The starting design is a 78-residue minibinder set against a GCN5-related N-acetyltransferase from Pseudodesulfovibrio.

Target sequence: MRKHDIRTATRTDIEAISRLYENLLHEWNVPPGDDAARGYLHLLERQLEQGAVFIAERDGTLAGAMSYIDAALTQLVPEGRAHLTSAVVVPAHRRRGIASALLHAIASNCRRLGIRRITTDCARDNTAALGLLMRQGFREYDETSRLNQTPADIFLEIDTEMLTAGGQDGRKDQN

Starting binder sequence: MRKKLKGEIQAFKLKSDGTFEYFEEEIEVYSEDVEDYILDFMKRNGIKSSSPAKIFLFFDDGKVVVVSNAKFEDLFKD

This is the structural model for those sequences.
Amino acid sequence: MRKHDIRTATRTDIEAISRLYENLLHEWNVPPGDDAARGYLHLLERQLEQGAVFIAERDGTLAGAMSYIDAALTQLVPEGRAHLTSAVVVPAHRRRGIASALLHAIASNCRRLGIRRITTDCARDNTAALGLLMRQGFREYDETSRLNQTPADIFLEIDTEMLTAGGQDGRKDQN
Amino acid sequence: MRKKLKGEIQAFKLKSDGTFEYFEEEIEVYSEDVEDYILDFMKRNGIKSSSPAKIFLFFDDGKVVVVSNAKFEDLFKD
């Protein structure tokens, strides 16, 4: 039983989400307010305008956020596809299914929008993220974009239907 | 006549001493040339495909291009 409320973020959430993004950058030893953070914040503003940011709240506080980008915002993602760009769960709330809940909410929104395929990437050595993605049904695919030629990353895809249909029948081994 | 898109690149990379280097550049590029422009930008600024880096391209029409190199983004730290 999840105890987190999942909803689409709006501009009123920008300061709380910005702090989550700064925590991600902090884990890479990027100081708060550094020029390196500007791109993330600028992208966040554009994603908020498109309803492409989802947040999880617990007891009125932000527990996590997940965002995507699609053809409305970028020429690099074809129509009918969304690419997950950022996912952050507050450390105190990790290992509680928040990332999965956010992903399911994004998938429901993508289905409503006619987006039939969701992609993402993660570092090959991020075994927690890779394990979560694989358990959700993501599978590796060969990314052909010349911009995504890094051997340290793995690119993953899933049909949106797998993320929305799984919730209805939750037990894969049922007769 | 093809239409050029105006915008800005904002990028950073991890240097060997563990600090970040920030890049910013105004651009004007045909939409079909965006990928080549970004690849040239990376080469000119020493951003190798294996280097931890993040590149954002923001166009005046509201479109965005995001490129991530290597382990720069931990999408599912759960």

Every structure and every effect on binding described here comes from computation, so each is a plausible estimate and none is a measurement.

The binder lays its four strands against the target's helix around Arg38, Tyr40 and Leu43 and the loop around Leu73. Its helix meets the target's Arg146 and Leu147, while its C-terminal tail reaches in among the target's Trp28, Ala87, Thr120 and Ala129.

Round 1 puts tyrosine in place of the binder's Phe76, and the substitution is predicted to be harmless. Phenylalanine touches the target's Met66, Ala87, Ala99, Ala129, Leu132 and Leu133. Tyrosine keeps only the alanines at 87 and 129, but adds hydrogen bonds to Thr120 and the Ala87 backbone. Polar bonding may offset the lost packing. With no net gain, Phe76 stays.

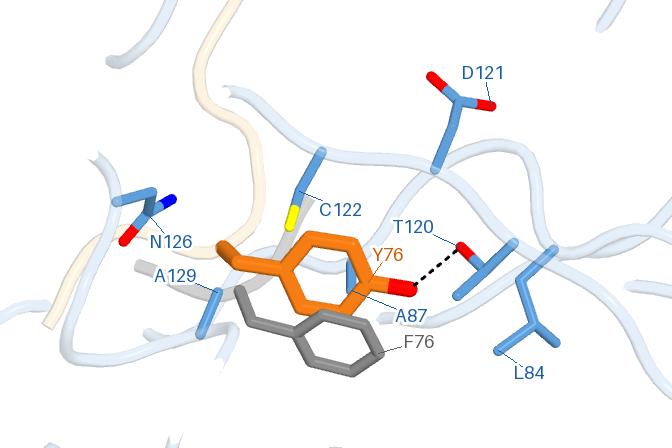
Tyrosine (orange, new) in place of Phe76 (gray, old), with target residues in blue, including Ala87, Thr120 and Ala129. Each close-up shows one of several predicted models, with close polar atoms joined by dashes; only those that persist from model to model count as bonds in the text.

Round 2 combines tyrosine in place of Phe59 with phenylalanine in place of Leu75. The predicted effect is positive. Residue 59 only grazes the target in either form. Phe75 retains leucine's contacts with the target's Leu84, Ala87 and Thr120, gives up Ser86 and a backbone bond to Ala87, and reaches Ala129 and Leu133. A larger ring plausibly fills this mostly nonpolar site better, although the two substitutions are not tested apart. Both are carried forward.

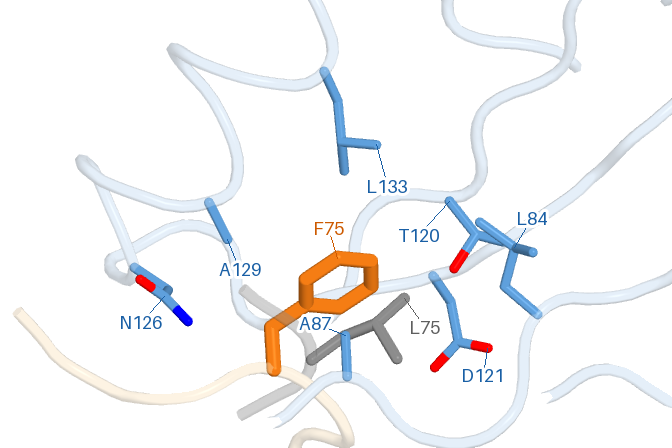
Phenylalanine in place of Leu75, near the target's Leu84, Ala87, Thr120, Ala129 and Leu133.

In round 3, leucine in place of Phe56 and leucine in place of Phe76 are together predicted to be very harmful. No reliable bound arrangement emerges. In the best design so far, Phe56 rests on the target's Gly39, Tyr40 and Leu43, and Phe76 now lies against its Val88, Val89, Arg94 and Ala99. Leucine is hydrophobic but lacks a broad, flat face, which could matter at either site. Both rings stay.

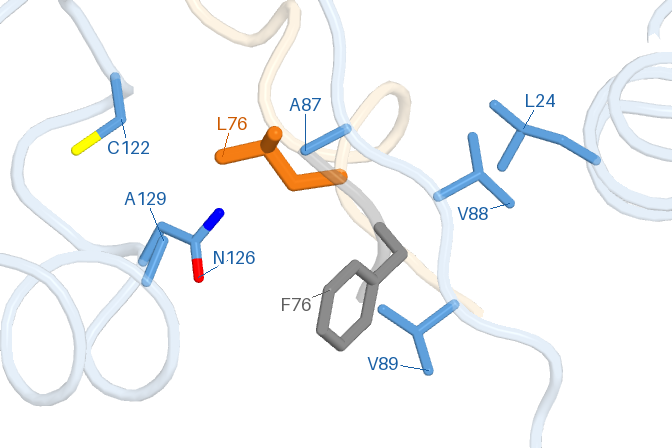
Leucine in place of Phe76, with the target's Ala87, Val88, Val89 and Asn126.

Round 4 tries isoleucine in place of Phe72, with a strongly negative predicted effect. Phe72 leans on the target's Trp28, whereas the variant cannot be placed with confidence. A short, branched side chain is probably a poor replacement for contact between two aromatic rings, and Phe72 is retained.

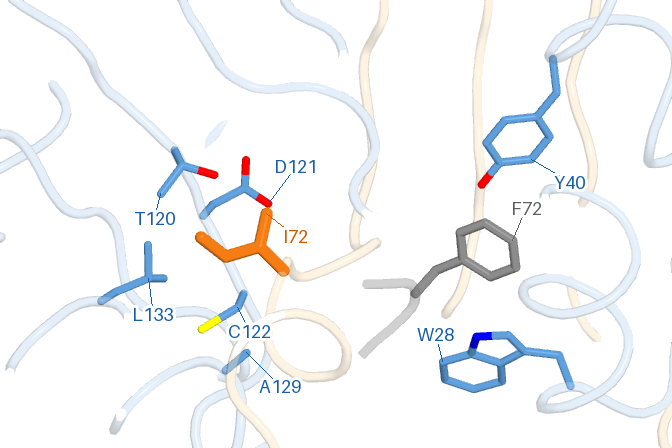
Isoleucine in place of Phe72, laid onto the earlier pose near the target's Trp28 and Tyr40.

Serine in place of Ala70, in round 5, is predicted to be harmless. Alanine just brushes the target's Thr150, Ala152 and Asp153, and serine brushes the latter two, so its hydroxyl seems to find little to do. Elsewhere, the binder's Tyr22 shifts from the target's Arg38 toward Asp34 and Ala36. The serine is not adopted.

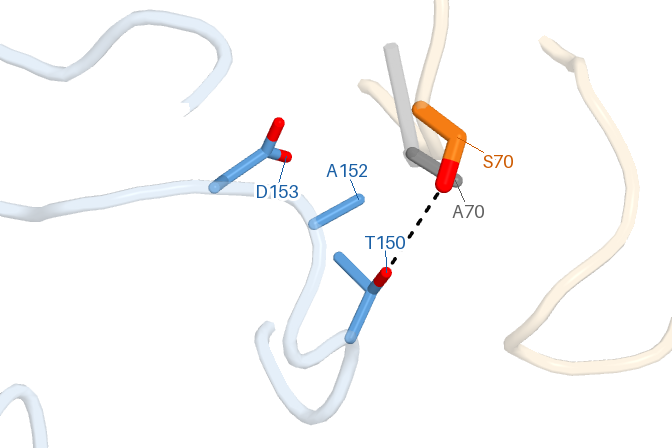
Serine in place of Ala70, beside the target's Thr150, Ala152 and Asp153.

Round 6 introduces glutamine in place of Phe58, and the predicted effect is strongly negative. The ring covers the target's Gly39, His42, Leu43 and Arg46; without it, the binding arrangement becomes uncertain. Glycine has no side chain and leaves room on a helix for a flat ring, a space that flexible, polar glutamine presumably fills poorly. Phe58 remains.

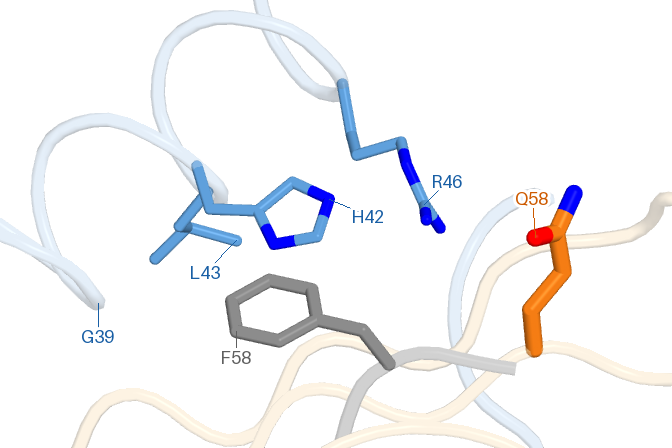
Glutamine in place of Phe58, laid onto the earlier pose by the target's Gly39, His42, Leu43 and Arg46.

Round 7, valine in place of Asp36, is predicted to be very harmful. The binder's aspartate forms a salt bridge with the target's Arg146, and the valine variant has no dependable placement. Valine cannot pair with a charge and is also less comfortable in a helix, so either property may contribute. The aspartate is kept.

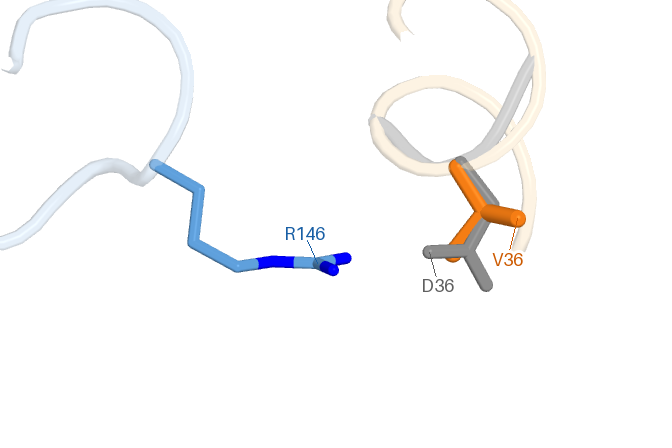
Valine in place of Asp36, laid onto the earlier pose opposite the target's Arg146.

For round 8, glutamine in place of Lys54, the predicted effect is again strongly negative. Lysine lies against the target's Tyr40, and with glutamine the complex is no longer modelled confidently. A long, positively charged side chain can pair well with an aromatic face, which may be what is lost, though this contact alone hardly explains so large an effect. Lys54 stays.

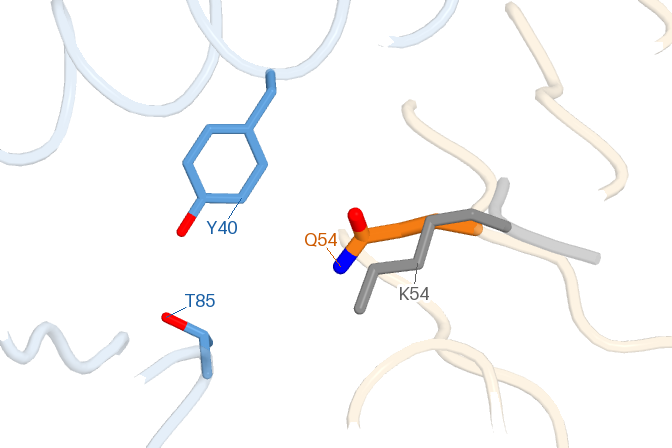
Glutamine in place of Lys54, with the target's Tyr40 and Thr85.

Round 9 places leucine in place of Gln10, which is predicted to be helpful. Glutamine only skims the target's Arg38, Gly39 and His42, while leucine settles against Arg38. The binder's Tyr22 meanwhile trades that arginine for the target's Ala36. Arginine has a hydrocarbon stem beneath its charged tip, and leucine probably makes use of it. Leu10 joins the best design so far.

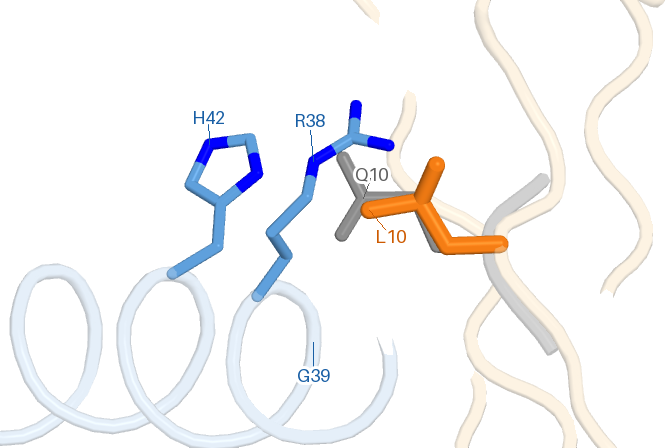
Leucine in place of Gln10, next to the target's Arg38, Gly39 and His42.

Round 10 tests isoleucine in place of Glu24, and the predicted effect is negative. Glutamate makes a salt bridge with the target's Arg38, but isoleucine finds no lasting partner. The same arginine thus appears to favor a nonpolar neighbor at binder position 10 and an opposite charge at position 24. Glu24 is preserved.

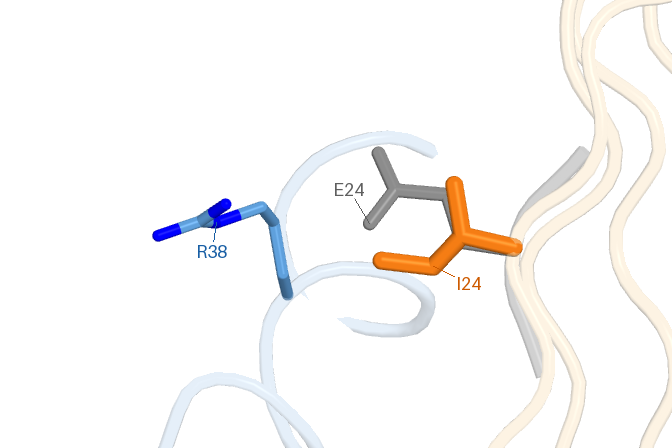
Isoleucine in place of Glu24, with the target's Arg38.

In round 11, tyrosine in place of Phe12 comes with tyrosine in place of Phe56, and the pair is predicted to be very harmful. Residue 12 keeps the target's Ala36 but exchanges Tyr40 for Val30. Residue 56 still touches the target's Gly39, Tyr40 and Leu43. The binder's Lys54 also loses Tyr40, its Phe72 loses Trp28, and its Val64 loses Ile69. The added hydroxyls may disturb the fit around the target's Tyr40, but neither can be blamed alone. Both phenylalanines remain.

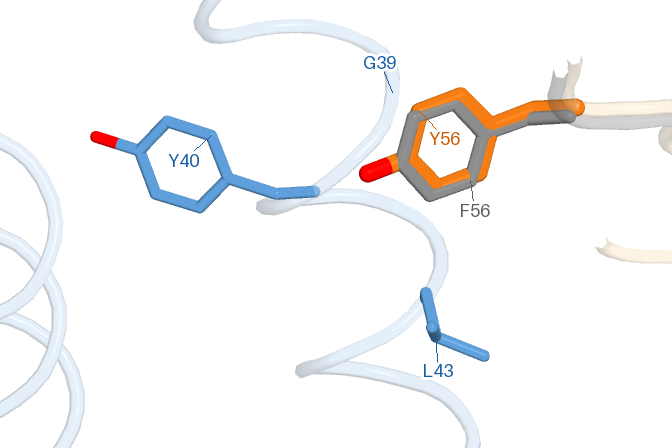
Tyrosine in place of Phe56, against the target's Gly39, Tyr40 and Leu43.

Round 12 returns to glutamine in place of Phe58, now with Leu10 present, and the predicted effect is strongly negative here too. Removing the ring from the target's Gly39, His42 and Leu43 again leaves no trustworthy complex. The nearby leucine apparently cannot compensate, so Phe58 stays.

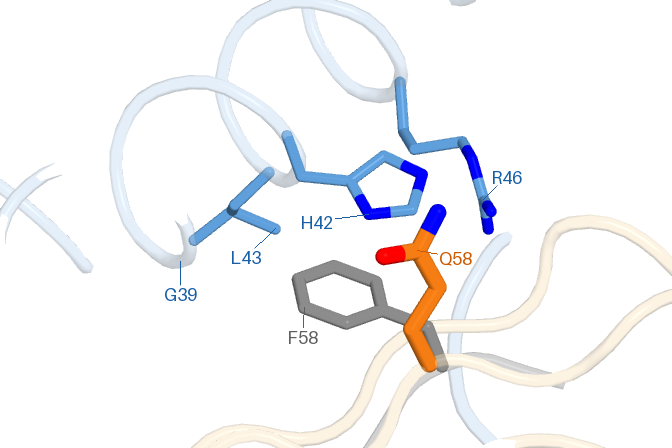
Glutamine in place of Phe58, overlaid on the earlier pose with the target's Gly39, His42, Leu43 and Arg46.

Methionine in place of Phe75, in round 13, is predicted to be harmful. Methionine holds on to the target's Leu84 and Ala87 but loses Thr120, Ala129 and Leu133. Like the original leucine, it misses those last two helix residues, suggesting that the ring's bulk and shape help span the site. Phe75 is kept.

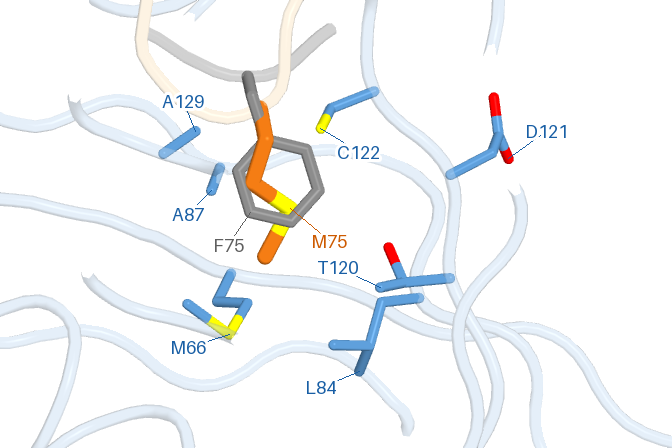
Methionine in place of Phe75, among the target's Leu84, Ala87, Thr120 and Ala129.

Round 14 puts threonine in place of Asp78, with a positive predicted effect. The terminal aspartate hardly meets the target's Arg94 and Arg95. Threonine forms a backbone hydrogen bond with Arg95 and nestles against Ala99 and Leu132. The binder's Phe75 also gains the target's Leu132, and its Tyr59 gains a backbone hydrogen bond with Arg46. An uncharged side chain with a methyl group likely lets the tail settle onto nonpolar surface. Thr78 is carried forward.

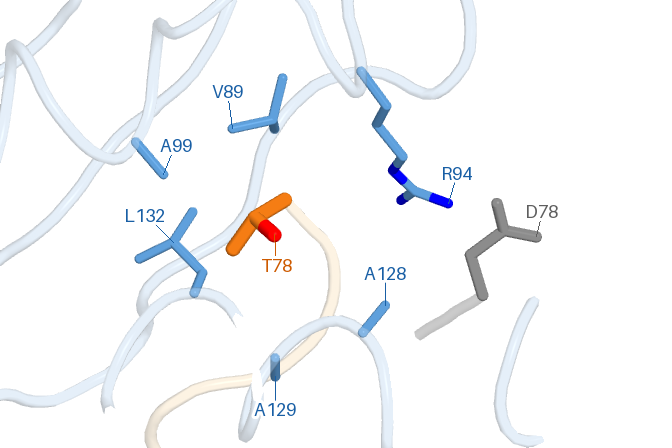
Threonine in place of Asp78, with the old binder laid onto the new pose near the target's Arg94, Ala99 and Leu132.

Round 15 pairs tyrosine in place of Ser49 with valine in place of Tyr59, and is predicted to be very harmful. Ser49 and Tyr59 make backbone hydrogen bonds with the target's Thr150 and Arg46, respectively, and the variant yields no credible placement. Crowding at 49 or lost bulk at 59 could be responsible, but these contacts do not settle the question. Neither substitution is kept.

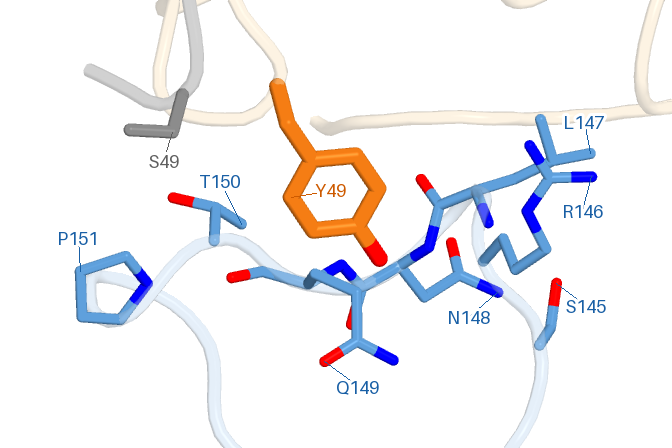
Tyrosine in place of Ser49, laid onto the earlier pose beside the target's loop from Ser145 to Pro151.

The best design overall comes from round 14 and carries Leu10, Tyr59, Phe75 and Thr78. Its interface is modelled with confidence, and its predicted binding is far better than that of the start.

Final binder sequence: MRKKLKGEILAFKLKSDGTFEYFEEEIEVYSEDVEDYILDFMKRNGIKSSSPAKIFLFYDDGKVVVVSNAKFEDFFKT

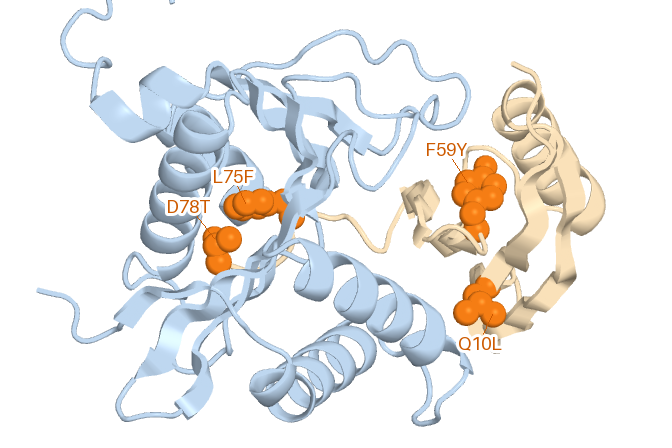
The final complex, with the target in pale blue, the binder in pale orange and the changed side chains as orange spheres.

For this target, the predictions favor aromatic rings at binder position 58, over the target's Gly39 and Leu43, at 72, against Trp28, and at 75, between Leu84 and Leu133. They favor acidic residues at binder positions 24 and 36, facing the target's Arg38 and Arg146, along with leucine at 10 against Arg38, lysine at 54 against Tyr40, and threonine at 78 by Ala99 and Leu132. Phenylalanine is the safer choice at binder positions 12 and 56, though the evidence comes only from paired substitutions. Tyrosine at 76 and serine at 70 are tolerated in the designs where they are tried. What the predictions disfavor is replacing the interface rings with slimmer or polar side chains, removing the charge at 54, or trading either salt bridge for a hydrophobic residue.